# Designing a minibinder against bacterial argininosuccinate lyase

The target, bacterial argininosuccinate lyase (possibly one domain of it): MRAIPALKGGLFVLLAISASAGPALAEDLTFTLNNATGAAVTEFYLSPANVDDWEENLLGNDALPAGTATDVTVADGRTTCLYDIKTVFKDGDEVDDRGIDLCQLGAYTIHE

The starting binder: RKYNITIMSKKEAEDMQNFLEDVLQNPEGAEEKMEKYMKKLSKSKIITMRVFAKEEFKDHPKLLKIFEKVYEKMMSQ

All structures and binding changes described here are computational predictions, not experimental observations.

## The binder's first strand and its flanks

Step 1 makes R1Y+K10E in the binder. R1 forms salt bridges with target D91 and D93, while K10, in the first helix, rests against target Q104, L105 and G106. The modelled interface is essentially unchanged, so the starting design remains the incumbent. Of these residues' contacts, only a backbone hydrogen bond from E10 to target Q104 survives, suggesting that neither positive charge is essential.

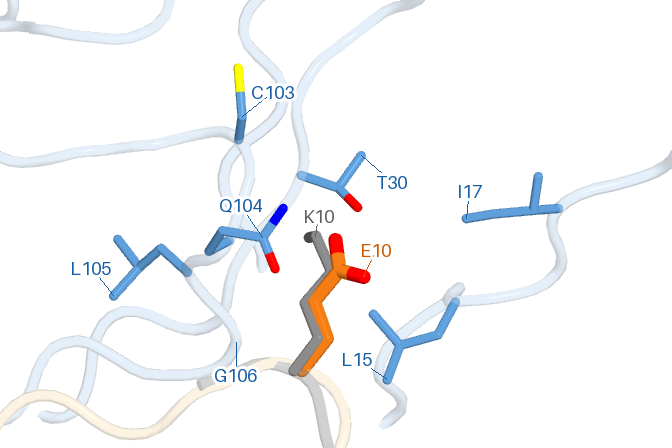
K10E near target T30, Q104, L105 and G106, with the old side chain gray, the new one orange and target residues blue. Throughout, dashed lines are the polar contacts of just the one model drawn; the description keeps to bonds found in a majority of the models.

Step 2 tries R1Y+I7V+M8F. Beyond the salt-bridging R1, strand residue I7 touches target L105 and Y108, and M8 pairs its backbone with target G106 and A107. The combination is computed to be unfavorable and is dropped. The strand keeps its contacts, F8 adds packing against target A107, and the salt bridges vanish. Since R1Y is tolerated in step 1, suspicion falls on the strand mutations, though their contacts reveal no defect.

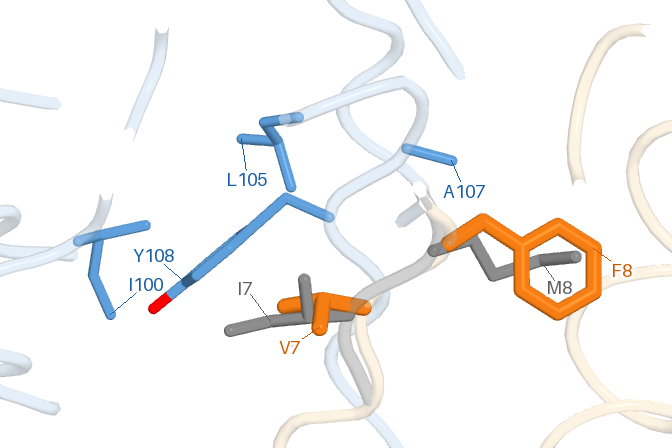
I7V+M8F beside target I100, L105, A107 and Y108.

Step 3, E21G+Q25R, changes two first-helix residues that lack lasting target contacts. Predicted binding stays about level, and the incumbent stands. Neither replacement engages the target, which probably explains the indifference.

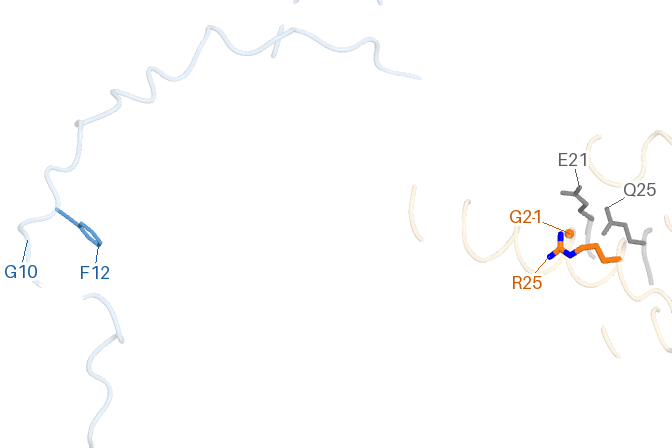
E21G+Q25R with target G10 and F12.

Step 4 is S9Y+I47E. S9 grazes target Q104, L105 and G106 from the strand's end, and I47, in the third helix, leans on target H111. The pair is expected to hurt and is discarded. Y9 gains packing against target Q104, but E47 loses hold of target H111. Either the added bulk or the lost hydrophobic contact could be responsible.

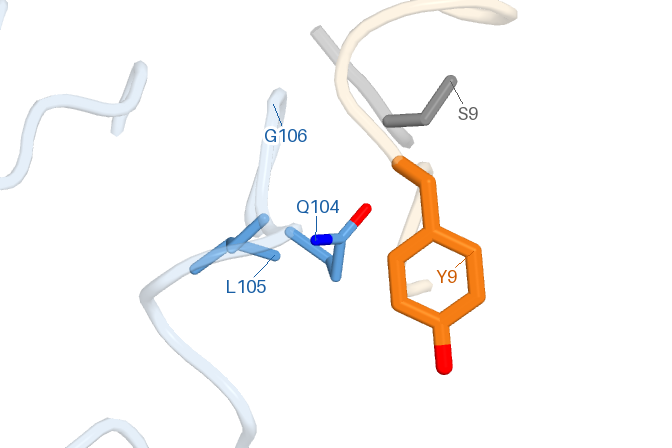
S9Y beside target Q104, L105 and G106.

Step 5 combines I5H+K10S+E21A. I5 lies against target V95, Y108 and I110, K10 meets the target's Q104 loop, and E21 has no stable partner. The modelled interface is about as good as before, and nothing is adopted. H5 still touches target Y108 and now hydrogen-bonds to target D97, perhaps offsetting lost hydrophobic packing. S10 retains hydrogen bonds to the target loop, and A21 stays unengaged.

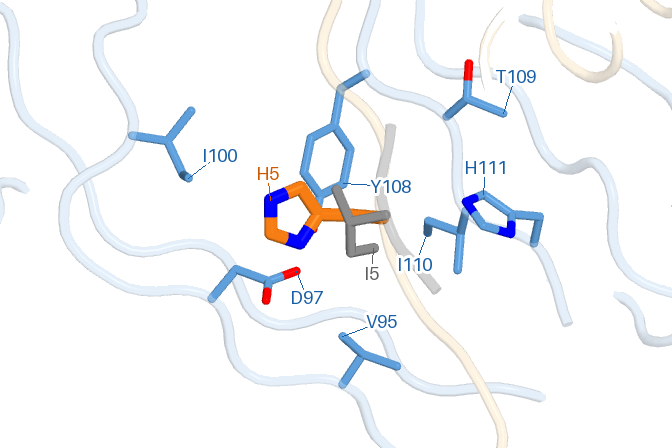
I5H among target V95, D97, Y108 and I110.

## The target's F89 patch and Q104 loop

Step 6 introduces Y3L+I7Q. Y3, in the binder's N-terminal loop, spreads over target T37, F89, D93, V95, I110 and E112, while I7 touches target L105 and Y108. The modelled interface improves, making this the new incumbent. L3 concentrates on target F89 and V95, and Q7 lies against target I100 and L105. Leucine may fit the hydrophobic patch more comfortably than tyrosine, although this step cannot separate the two mutations.

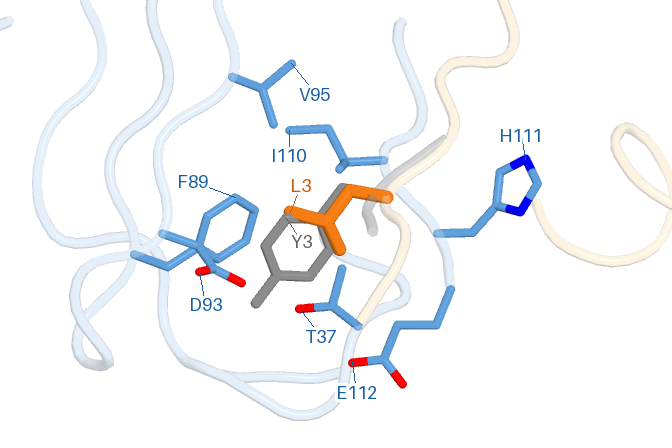
Y3L with target F89, D93, V95, I110 and E112.

Step 7, L3N+M8G, alters the leucine on target F89 and V95 and the methionine paired with target G106 and A107. The result is expected to be a much weaker binder and is set aside. N3 leaves the patch, and binder T6 loses its hydrogen bond to target H111. G8 keeps the backbone pairing, but glycine's flexibility may destabilize the strand, compounding the lost packing.

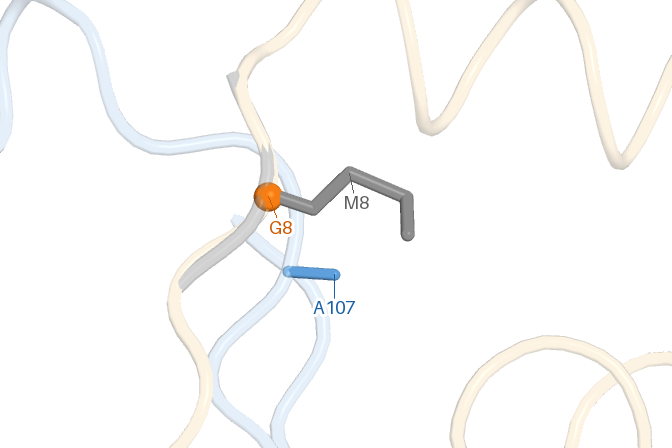
M8G opposite target A107.

In step 8, S9L+K10L replaces the serine skimming the target's Q104 loop and the lysine that hydrogen-bonds to the backbone of target T30 and L105. The modelled interface deteriorates, and the incumbent stays. L9 touches target Q104, while L10 trades those bonds for packing against target R2 and I4. Binder T48 and V51 also lose contacts, so the new packing may come at the third helix's expense.

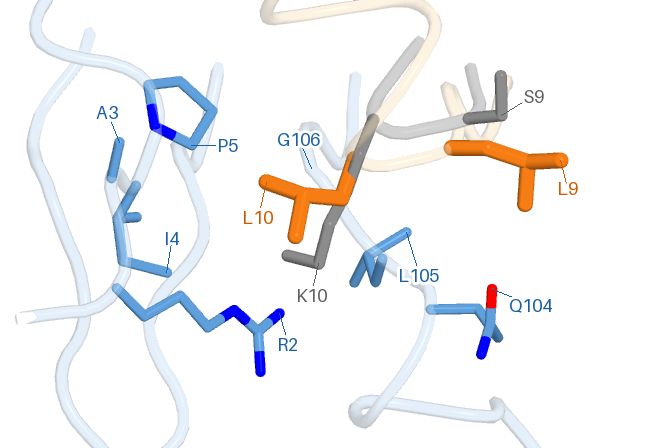
S9L+K10L near target R2, I4, Q104 and G106.

## Around the target's T109 strand

Step 9 makes S9T+T48A. S9 only brushes the target's Q104 loop, whereas T48, in the third helix, touches and hydrogen-bonds to target T109. The pair is computed to be favorable, and both mutations are carried forward. T9 remains peripheral. A48 still touches target T109 and gains a backbone hydrogen bond to target N34, while binder M8 settles against target A107. A smaller residue at 48 may seat the helix better, and threonine may suit the strand.

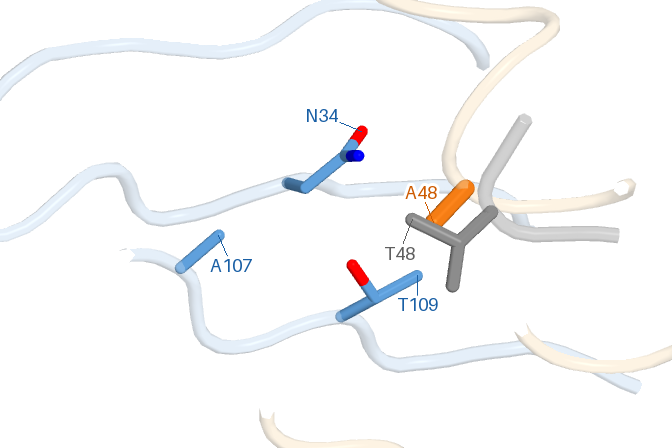
T48A beside target N34, A107 and T109.

Step 10 tests I5L+F52Y. I5 sits on target V95, Y108 and I110, and third-helix F52 on target T32 and A107. These mutations are expected to hurt badly and are rejected. L5 keeps its partners and adds target D97, while Y52 loses target A107. Such modest shifts hardly explain the result, though leucine's lower strand preference or an awkwardly placed hydroxyl could contribute.

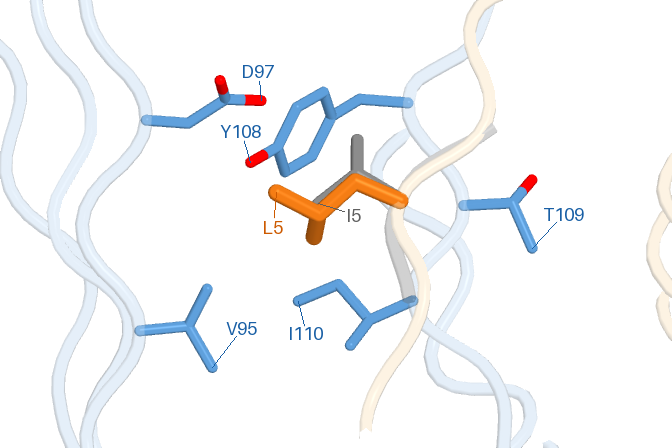
I5L among target V95, D97, Y108 and I110.

Step 11 is T6Y+T9Y+N18L. T6 pairs its backbone with target T109 and hydrogen-bonds to target H111, T9 grazes the target's Q104 loop, and N18 has no lasting contact. The modelled interface deteriorates sharply, leaving the incumbent in place. Y6 loses the bond to target H111, Y9 meets target Q104, and binder K10 and A13 lose packing on that loop. Two large rings may disturb the close fit that threonines allow.

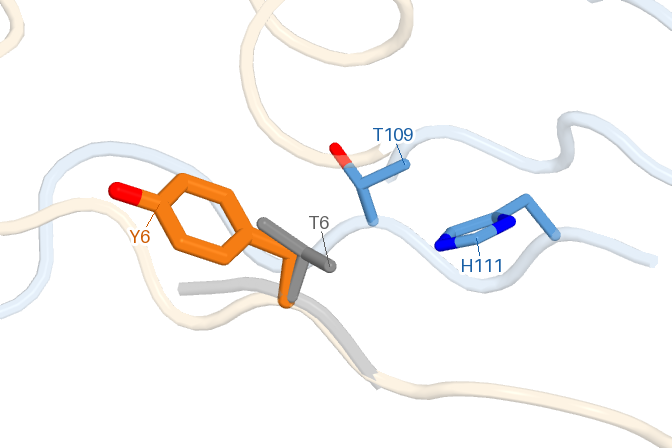
T6Y next to target T109 and H111.

Step 12 tries N4H+Q17L. N4 lies against target H111 and pairs with its backbone, while Q17 has no steady partner. The change is computed to be neutral and is not kept. H4 reproduces asparagine's contacts and L17 adds none, consistent with position 4 working largely through its backbone.

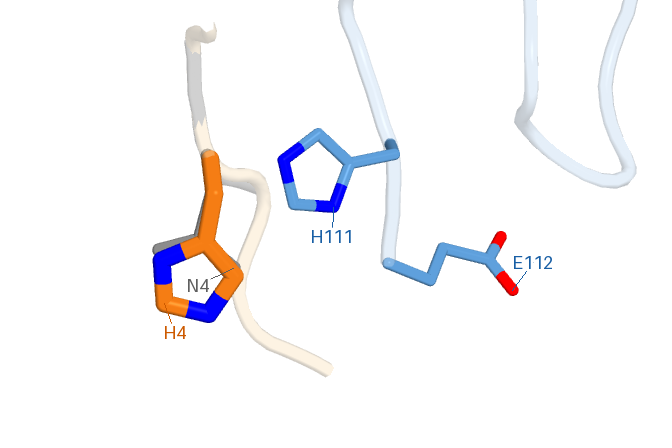
N4H beside target H111 and E112.

## The binder's N-terminal loop and helices

Step 13 combines L3D+A13F+E55Y. L3 covers target F89 and V95, A13 touches target G106, and E55 is unengaged. Predicted binding hardly moves, so the incumbent holds. D3 abandons the patch, but F13 reaches target T32, G106 and A107, Y55 finds target A6 and L7, and binder R1 moves onto target T37 and F89. These gains may mask a loss at position 3.

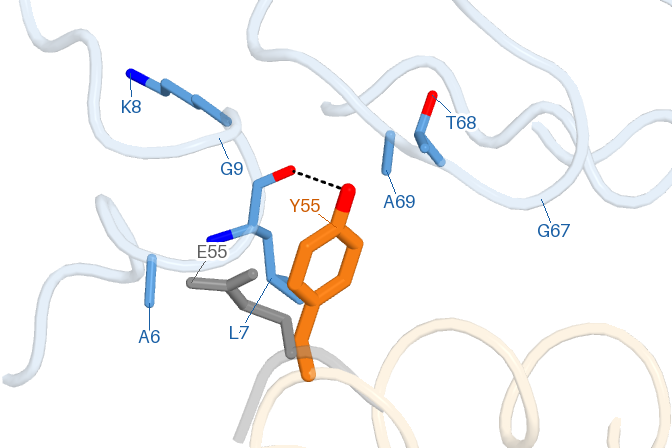
E55Y near target A6, L7, G67 and T68.

In step 14, F52M+K58E changes the ring resting on target T32 and A107, along with a loop lysine lacking stable contacts. The pair is expected to make little difference and is left behind. Neither new residue holds on to the target, which suggests that the ring's packing is dispensable.

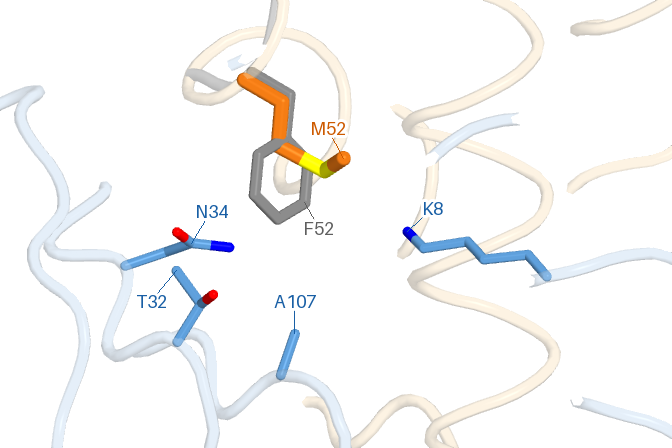
F52M with target T32, N34 and A107.

Step 15 makes R1S+N4H+K39S. R1 forms salt bridges with target D91, D93 and E112, N4 pairs with target H111, and K39, in the second helix, has no regular partner. This design is expected to be a stronger binder and becomes the incumbent. S1 scarcely reaches the target, H4 preserves the pairing, and S39 stays unengaged. Binder L3 gains target E112, and binder F52 gains target N34. Because N4H appears neutral in step 12, removing arginine may be what helps, by making room for L3, but no mutation is isolated.

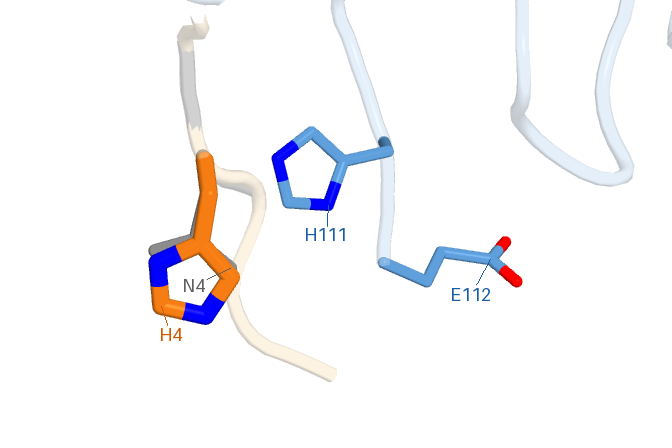
N4H alongside target H111 and E112.

Step 16 is L3R+V51S. L3 now touches target F89, D93, V95, I110 and E112, while V51, in the third helix, covers target N34, A36, G67 and T68. The exchange is computed to be unfavorable and is dropped. R3 forms salt bridges with target D91, D93 and E112 but leaves target V95 and I110. S51 has only a hydrogen bond to target N34. The new polar interactions apparently fail to repay the lost nonpolar packing.

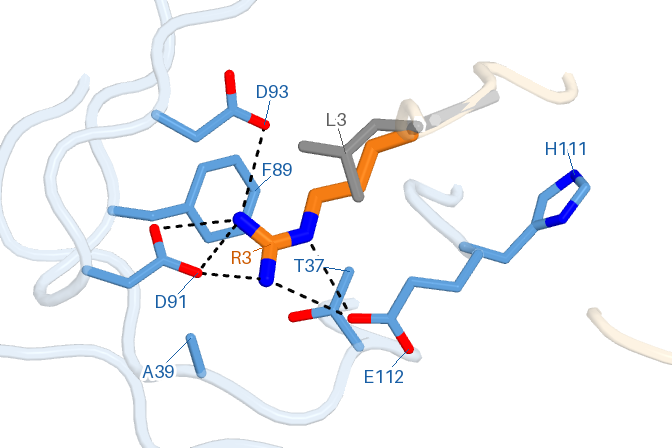
L3R among target F89, D91, D93 and E112.

## The paired strand and the third helix

Step 17 introduces I5L+M8R+A48I. I5 contacts target V95, Y108 and I110, M8 pairs with target G106 and A107, and A48 meets target N34 and T109. The modelled interface deteriorates greatly, and the incumbent is retained. L5 again adds target D97, and R8 keeps methionine's contacts. I48 reaches target H111 but loses the backbone bond to target N34. Bulk at 48 may displace the helix, although I5L, shared with step 10, is also suspect.

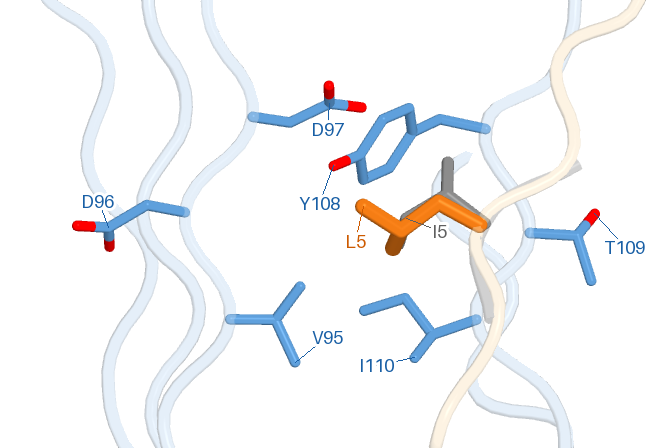
I5L beside target V95, D97, Y108 and I110.

Step 18, Q7I+A13S, changes the glutamine on target I100 and L105 and the alanine on target G106. The modelled interface holds roughly steady, and neither mutation is adopted. Both replacements keep the same partners. Since restoring isoleucine seems to cost little, Y3L probably supplies much of the gain in step 6.

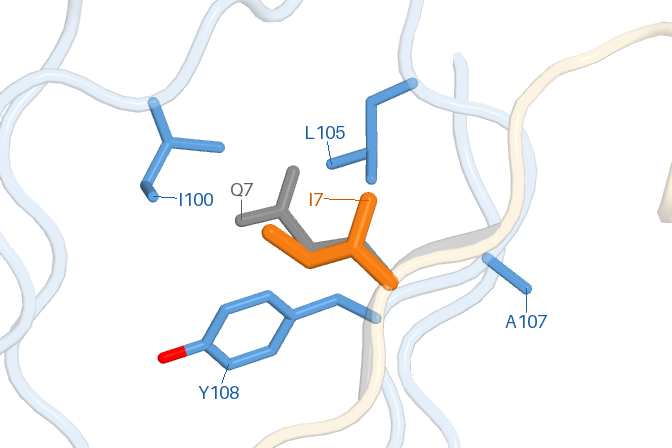
Q7I near target I100, L105 and Y108.

Step 19 tests I47F+F52H, where I47 rests on target H111 and F52 on target T32 and N34. The pair is expected to hurt severely and is discarded. F47 still touches target H111, while H52 touches target T32 and hydrogen-bonds to target N34. The contacts leave the loss unexplained, though crowding at 47 or partial burial of a polar ring at 52 is plausible.

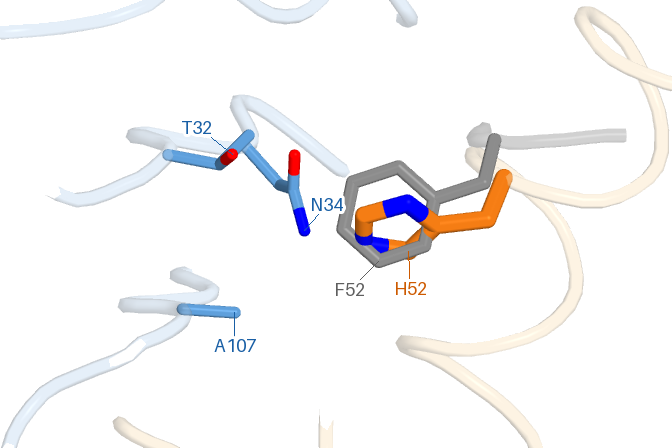
F52H beside target T32, N34 and A107.

## What the target's surface asks of a binder

The best design overall is the incumbent from step 15, carrying R1S+Y3L+N4H+I7Q+S9T+K39S+T48A. It is expected to be a much stronger binder than the start, and its interface is predicted with confidence.

Its sequence: SKLHITQMTKKEAEDMQNFLEDVLQNPEGAEEKMEKYMSKLSKSKIIAMRVFAKEEFKDHPKLLKIFEKVYEKMMSQ

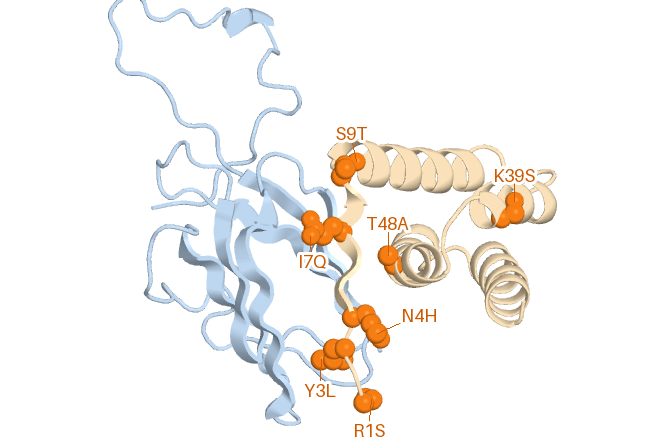
The final complex, with the target pale blue, the binder pale orange and side chains that differ from the start as orange spheres.

The predictions favor a binder strand whose positions 4, 6 and 8 pair with the backbone of target H111, T109, A107 and G106. Along it, they favor isoleucine at 5 against target V95, Y108 and I110, threonine at 6 bonding to target H111, and methionine at 8. Binder position 4 accepts asparagine or histidine, and 7 accepts glutamine or isoleucine. Just before the strand, leucine at 3 suits the target's F89 and V95 patch, while salt bridges to the neighboring acidic residues appear unnecessary.

In the binder's third helix, the favored arrangement is compact and nonpolar: I47 against target H111, A48 against target T109, and V51 beside target N34, with phenylalanine or methionine at 52.

The predictions discourage leucine at binder position 5, tyrosine at 6, glycine, phenylalanine or arginine at 8, bulky residues at 9 or 48, glutamate or phenylalanine at 47, serine at 51, and polar rings at 52. Each warning is tentative, because every one of these mutations appears in combination with others.